Designing an antibody Fv against a DUF4168 domain-containing protein from Ignavibacteriota

Target sequence: MKIRTVAMLLSISMFAAAFTVTGYGSSADDAMAVMKEYVETLESIKTVDDANAMKGKLQELGKKLSEMNGTEAEAQKLAEDPEFSELTQKMMNEVGRLMKDSEIGPIVTEAMQSISN

Starting heavy and light chains, each numbered sequentially: VH: QVQLPESGPRLVKPSETLSLTCSVSGEPIGESLGAWTWIRQHPGKGLEWIGNIGFNGFRNYSPSLKTRLTISIDTSKNQFYLRLNSATAADTAVYYCAREALDETEDGRFFTKIDVWGQGTTVTVSS VL: DIVMTQSPLSLPVTPGEPASISCRSSQSVVDGNGDNFLDWYLQKPGQSPQLLIYLGSNRASGVPDRFSGSGSGTYFTLKISRVEAEDVGVYYCMQLFFENRTFGQGTKVEIK

Co-folded model of the target and the binder:
Amino acid sequence: MKIRTVAMLLSISMFAAAFTVTGYGSSADDAMAVMKEYVETLESIKTVDDANAMKGKLQELGKKLSEMNGTEAEAQKLAEDPEFSELTQKMMNEVGRLMKDSEIGPIVTEAMQSISN
Amino acid sequence: QVQLPESGPRLVKPSETLSLTCSVSGEPIGESLGAWTWIRQHPGKGLEWIGNIGFNGFRNYSPSLKTRLTISIDTSKNQFYLRLNSATAADTAVYYCAREALDETEDGRFFTKIDVWGQGTTVTVSS
Amino acid sequence: DIVMTQSPLSLPVTPGEPASISCRSSQSVVDGNGDNFLDWYLQKPGQSPQLLIYLGSNRASGVPDRFSGSGSGTYFTLKISRVEAEDVGVYYCMQLFFENRTFGQGTKVEIK
Repeated sequence: MKIRTVAMLLSISMFAAAFTVTGYGSSADDAMAVMKEYVETLESIKTVDDANAMKGKLQELGKKLSEMNGTEAEAQKLAEDPEFSELTQKMMNEVGRLMKDSEIGPIVTEAMQSISN
Repeated sequence: QVQLPESGPRLVKPSETLSLTCSVSGEPIGESLGAWTWIRQHPGKGLEWIGNIGFNGFRNYSPSLKTRLTISIDTSKNQFYLRLNSATAADTAVYYCAREALDETEDGRFFTKIDVWGQGTTVTVSS
Repeated sequence: DIVMTQSPLSLPVTPGEPASISCRSSQSVVDGNGDNFLDWYLQKPGQSPQLLIYLGSNRASGVPDRFSGSGSGTYFTLKISRVEAEDVGVYYCMQLFFENRTFGQGTKVEIK
């Protein structure tokens, strides 16, 4: 699996999953909070033991993001929010860091593939 | 060498759907690590970003077009598509497809850039 | 939406003279690492646009060193140290810090 493909999938999936016209239950603030926790979880991974410990949490957060819905107005709010842009950049950079590690990379890749399904 | 010819009907009637195809050659679209992009240019005016689609089907759309816009990809044909419903005369423009390539700084930070453009195709929306 | 404002909109130049184009964004386009998500494009007459500068200051492959980009945050400048006839066309800045990319209005550079 190519490292850049995984980083792009994560960023893309959260947008697609969070914002449908049906509009039940999710807000831009809710999506931001889950995104923050996802990025913080990625940032916490420094060792193989960390990756194994956090795999389930990444899968849970990824599933949560993939199931979020929002209105077009909520989607536009995120698209113009500099904090969301910062989080997206941090996520891509942290995934890139983790994927370069030959032991951590496969674990994180498996944890993240649930988002693209 | 990557090339991105646009194709589709040159004349679209008002209220009908504007549909364009970008045929990618020189690179497998399914193995690309960036996004595939549509941009348009109204007569005598500047460039307007329409939206993009990534390898896995991710889409990001201009807010002004979002309710009428669909961008899709077919990796088996090495093509991606623009569909704009309910066309009006205001949609008359030259339409470009482009590659938004994913790249990395020396320090391992990711970014994208639009580094390859198609030749453009003119679409007129008129009775 | 993020507005990109270019100045001037029209720039007649004499060959061999310098040229300078400014681009201002309605919101900052720099991230926490100091990367400026601001690109410059040139559309020569009758051609598709082409990338000149990415991340505020990096020249794209094949772009002559007479082109330079600078600036940070909300204000950016493209400079051509000595304009050549082949440099005529419309120059655009574009921000891609926010998910919705936006172009400036364009600056038409032409020989006077």

All structures and outcomes here are computed predictions, untested by experiment.

Suppose heavy F55W and G108R are introduced. What happens to binding? It is predicted to weaken. Heavy Phe55 in CDR-H2 has no steady contact, and heavy Gly108 in CDR-H3 grazes target Asn93 and Lys100. The variant cannot be placed reliably, so the cause is uncertain, though arginine may be unwelcome beside that lysine.

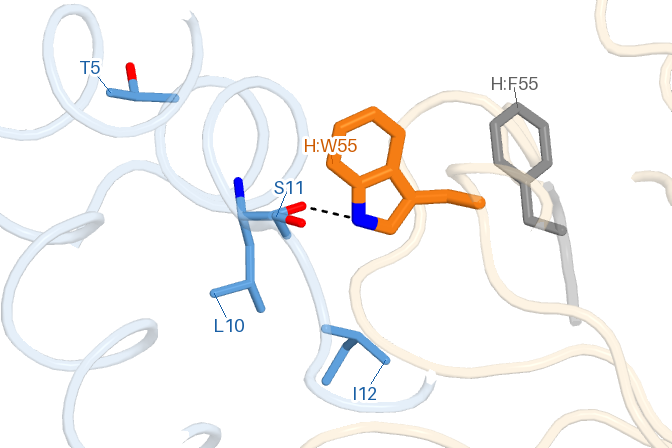
Heavy F55W near target Leu10, Ser11 and Ile12, with the old side chain gray, the new one orange and the target blue. Throughout, dashed lines are the polar contacts of just the one model drawn; the text follows the consensus of the predictions, so the two can differ.

Would heavy N56L with light E99I bind any differently from the baseline? Yes, more strongly in the prediction. In CDR-H2, Asn56 only brushes target Ile12 and Ser13, whereas leucine rests against Ser11 and Ser116 in a shifted pose. In CDR-L3, Glu99 lies against target Phe15 and Ala79, and isoleucine against Ala79 and Phe84. Such nonpolar neighbors plausibly prefer a hydrocarbon to a charge. Both mutations enter the baseline.

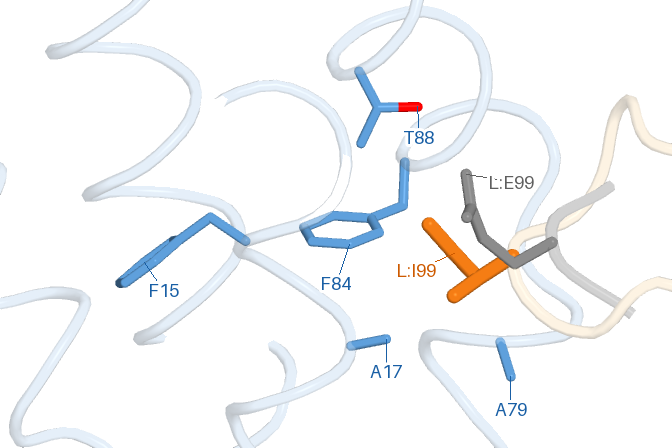
Light E99I near target Phe15, Ala79 and Phe84.

Could heavy R59L and light V30Y give a tighter predicted hold? No, the modelled hold is looser. Heavy 59 in CDR-H2 only skims the target around Ala17 either way, while light Tyr30 in CDR-L1 loses valine's faint touch on target Glu86. Light Gly32 also loses its backbone hydrogen bond to Glu86, which may outweigh new light-chain contacts with target Gln76, Ala79 and Glu80.

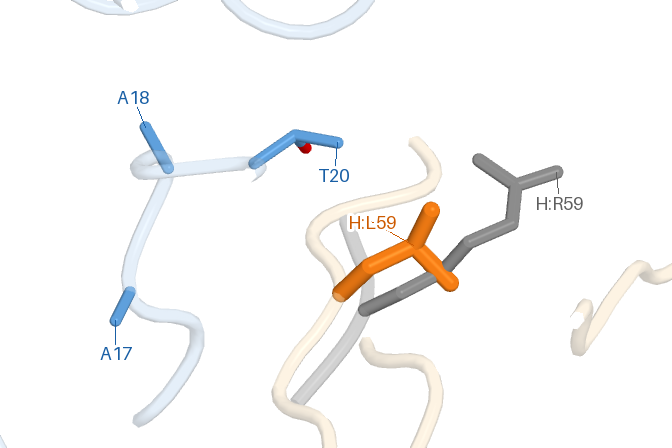
Heavy R59L near target Ala17, Ala18 and Thr20.

Is heavy F58K with E104W worth synthesizing, judging by its predicted binding? No, it is expected to bind far worse. In CDR-H3, tryptophan forfeits heavy Glu104's salt bridge to target Lys100 and finds no steady partner. The pose shifts, heavy 58 in CDR-H2 moves from target Ile115 to Ala16, Ala18 and Phe19, and heavy Leu102 leaves target Met92. Both the broken ion pair and a charge among nonpolar residues could be costly.

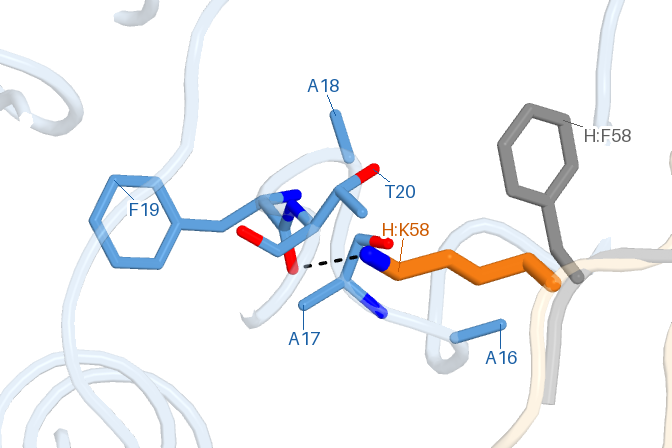
Heavy F58K near target Ala16, Ala18 and Phe19, with the old binder laid onto the new pose.

Suppose the binder takes heavy L33K and light F98M. What follows? Binding is predicted to weaken sharply. Heavy 33 in CDR-H1 still meets target Ala7, and light 98 in CDR-L3 still meets target Glu80, Asp81 and Pro82. Heavy Lys66 loses its contact with target Glu72, but the contacts explain little of so large a drop.

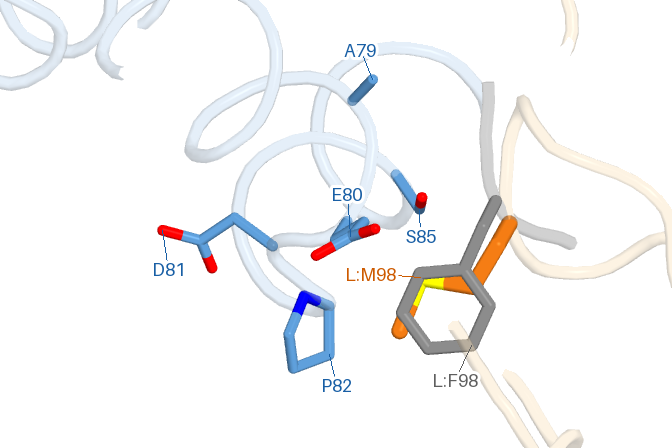
Light F98M near target Glu80, Asp81 and Pro82.

Would heavy L33I with light F97L change binding? Yes, it is predicted to be much weaker. The pose shifts, taking heavy 33 from target Ala7 to Arg4, Met8 and Leu9. In CDR-L3, Leu97 keeps the backbone hydrogen bond to target Ser85 but loses phenylalanine's packing against Pro82, Ser85 and Glu86. A broad ring may cover this surface better.

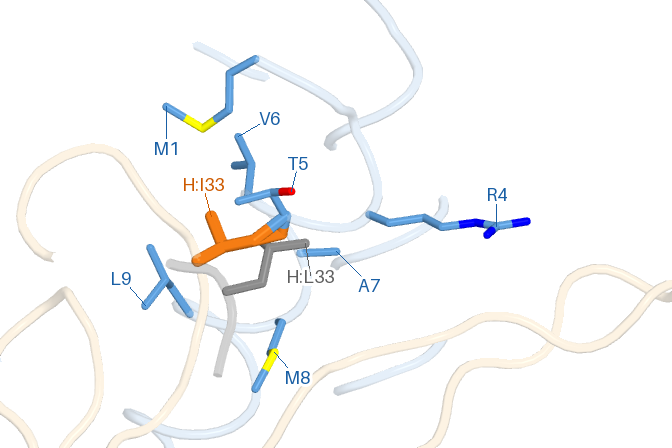
Heavy L33I near target Arg4, Ala7, Met8 and Leu9.

Could light F97L tighten the modelled hold when paired with heavy F58M? No, a looser hold is expected. In a shifted pose, heavy Met58 gives up target Ile115 for glancing contact with Phe15 and Met91. Light Leu97 again keeps only its backbone bond. The repeated loss suggests the ring matters, though neither trial isolates it.

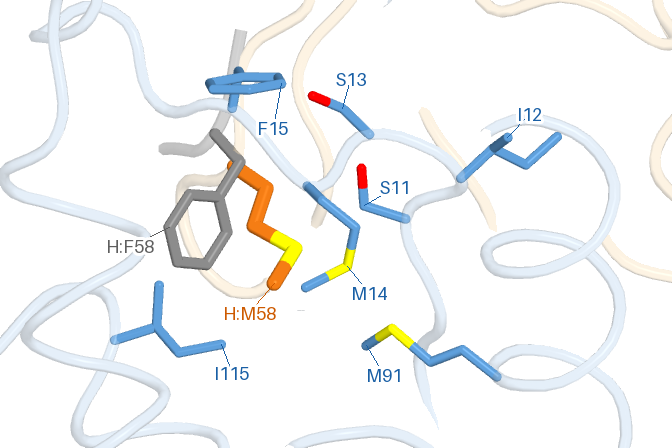
Heavy F58M near target Phe15, Met91 and Ile115.

Is a variant with heavy S32R and E100V plus light L96F and I99L worth making? No, it is predicted to bind far worse. Of the original residues, only light Ile99 has steady contacts, with target Ala79 and Phe84. The others, in CDR-H1, CDR-H3 and CDR-L3, may support loop shape, but no dependable pose emerges to show what changes.

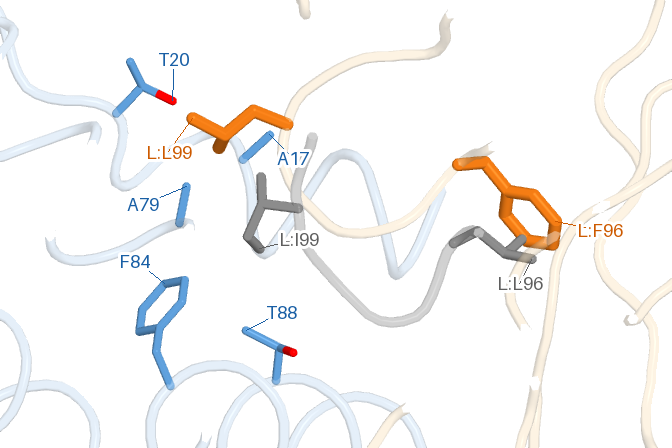
Light I99L and L96F near target Ala79, Phe84 and Thr88.

What if heavy L56M and light L96Y are introduced? Predicted binding falls steeply. Heavy Leu56 lies against target Ser11 and Ser116, light Leu96 has no steady contact, and the variant's placement is uncertain. Both trials with an aromatic at light 96 lose a reliable pose, hinting that a ring crowds the loop.

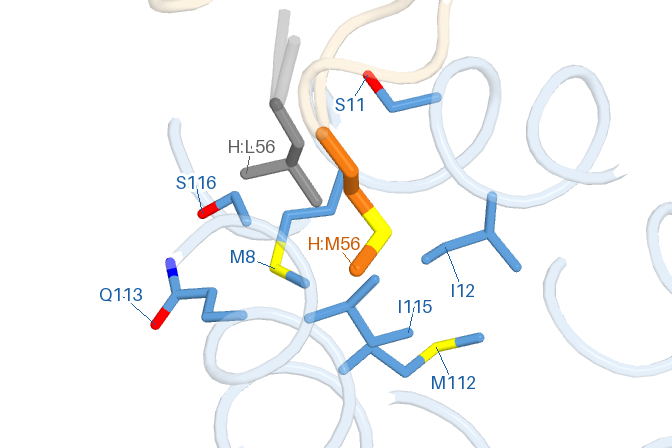
Heavy L56M near target Ser11 and Ser116, with the variant laid onto the earlier design's pose.

Would light V30Q with F98V bind any differently? Yes, far more weakly in the prediction. Light Val30 merely grazes target Glu86, but light Phe98 spans target Glu80, Asp81 and Pro82. Valine may be too short for that job, although there is no trustworthy pose to confirm it.

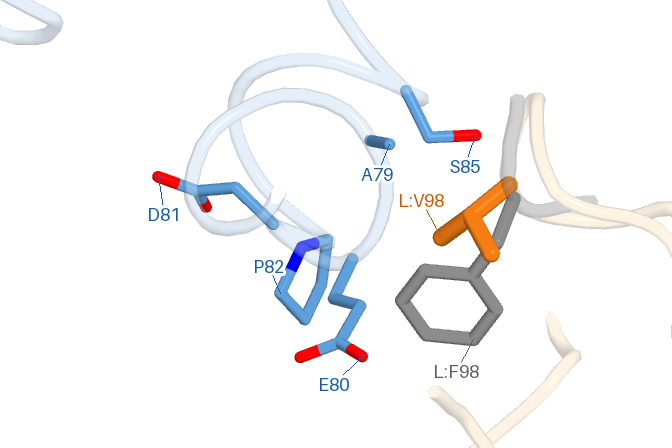
Light F98V near target Glu80, Asp81 and Pro82.

Could light D31L and N100F strengthen the modelled grip? No, it is predicted to loosen. In CDR-L1, leucine removes Asp31's negative charge beside target Glu86 and settles against Ser85, Glu86 and Gln89. In CDR-L3, Phe100 turns a faint touch on target Ala79 into packing. The pose shifts and the heavy chain gains contacts too, so these seemingly helpful changes leave the result unexplained.

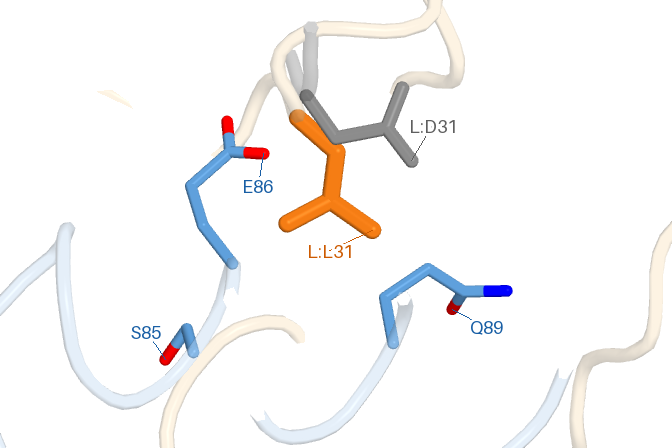
Light D31L near target Ser85, Glu86 and Gln89.

Is light F98W with I99F worth synthesizing? No, it is expected to bind much worse. Light Phe98 and Ile99 already fit against the target from Ala79 to Phe84. Enlarging both may overfill the space, though the variant has no reliable pose to inspect.

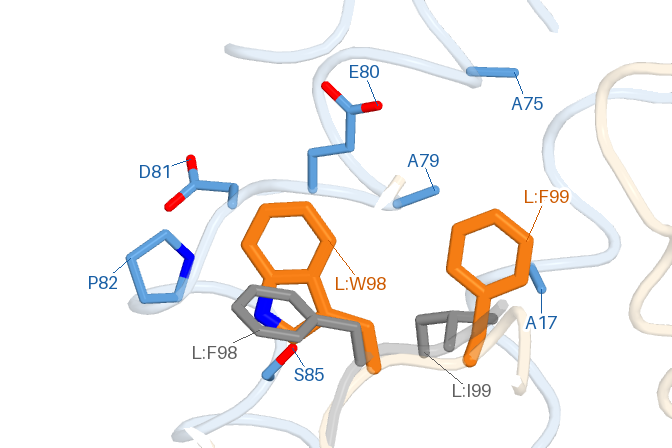
Light F98W and I99F near target Ala79, Glu80 and Pro82, with the variant laid onto the earlier design's pose.

Suppose heavy F58L and L102M go in. What happens to binding? It is predicted to improve. Heavy Leu58 loses the ring's contact with target Ile115 and has no steady replacement, while Met102 in CDR-H3 meets target Met92 just as leucine does. The pose shifts, but these contacts do not account for the gain. Both mutations are carried forward.

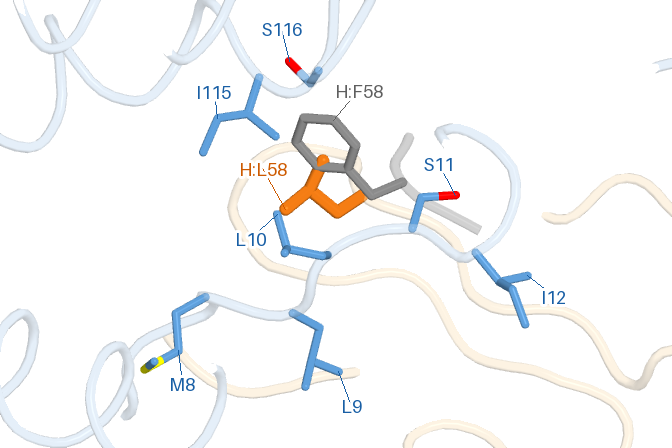
Heavy F58L near target Ile12, Ile115 and Ser116.

Would heavy R59T with light D31S, G32S and F97W alter binding? Yes, it is predicted to strengthen. Light Ser31 removes the like charge beside target Glu86, and light Ser32 adds a hydrogen bond to Glu86 while keeping the backbone one. Light Trp97 retains its bond to target Ser85 and covers Ser85, Glu86 and Gln89, rather than reaching Pro82. Heavy 59 stays marginal, moving from target Ile12 to Ala17, and heavy Leu58 now meets target Met14. A better match to Glu86 is a plausible reason, but the credit cannot be divided. All four join the baseline.

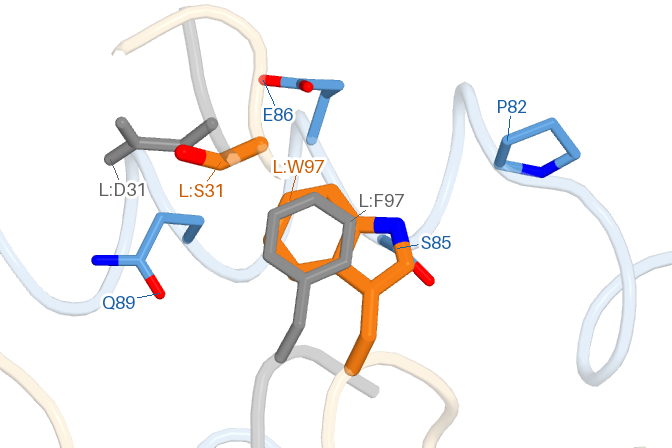
Light F97W and D31S near target Ser85, Glu86 and Gln89.

Could heavy P28I and light N100Y give a tighter modelled hold? No, the predicted hold stays similar. Heavy 28 in CDR-H1 has no steady contact either way. Light Tyr100 presses on target Ala79, where asparagine only brushes Gln76 and Ala79, with no apparent benefit. The baseline is unchanged.

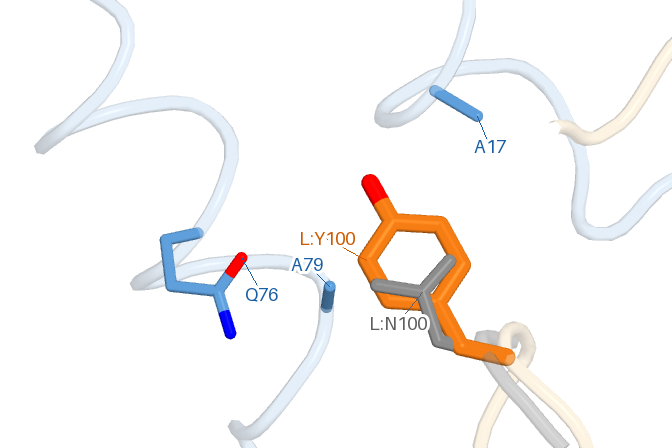
Light N100Y near target Gln76 and Ala79.

The best design carries heavy N56L, F58L, R59T and L102M with light D31S, G32S, F97W and E99I. It is predicted to bind far better than the start, with a confidently modelled interface.

Final sequences: VH: QVQLPESGPRLVKPSETLSLTCSVSGEPIGESLGAWTWIRQHPGKGLEWIGNIGFLGLTNYSPSLKTRLTISIDTSKNQFYLRLNSATAADTAVYYCAREAMDETEDGRFFTKIDVWGQGTTVTVSS VL: DIVMTQSPLSLPVTPGEPASISCRSSQSVVSSNGDNFLDWYLQKPGQSPQLLIYLGSNRASGVPDRFSGSGSGTYFTLKISRVEAEDVGVYYCMQLWFINRTFGQGTKVEIK

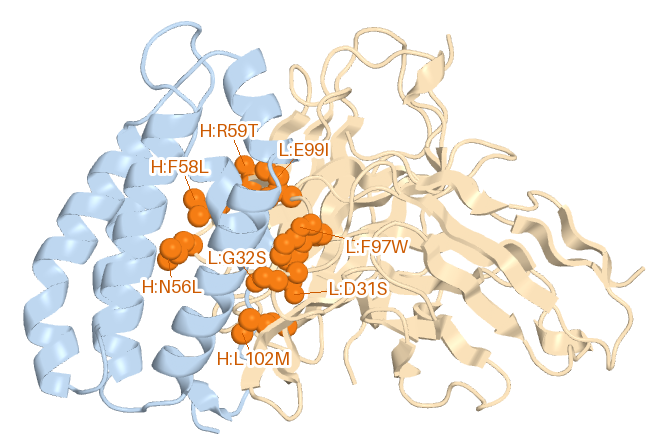
The final complex, with the target pale blue, the binder pale orange and side chains that differ from the start as orange spheres.

For the heavy chain, the predictions favor nonpolar side chains at Leu33, Phe55, Leu56 and Leu58, which together cover target Leu10, Met14 and the stretch from Met112 to Ser116. Heavy Met102 and Phe110 lie against target Met92. Polar partners complete the fit: heavy Asn52 and Asn60 hydrogen-bond to target Ser13, and heavy Glu104 pairs with target Lys100.

For the light chain, they favor small, uncharged polar residues at 31 and 32 beside target Glu86, a broad aromatic at 97 over Ser85 to Gln89, phenylalanine at 98 against Glu80 and Pro82, and isoleucine at 99 against Ala79 and Phe84.

The predictions lean against lysine at heavy 33 or 58, losing the acid at heavy 104, rings at light 96, leucine at light 97 and replacing light Phe98. Because every trial combines mutations, these preferences remain inferences about individual positions.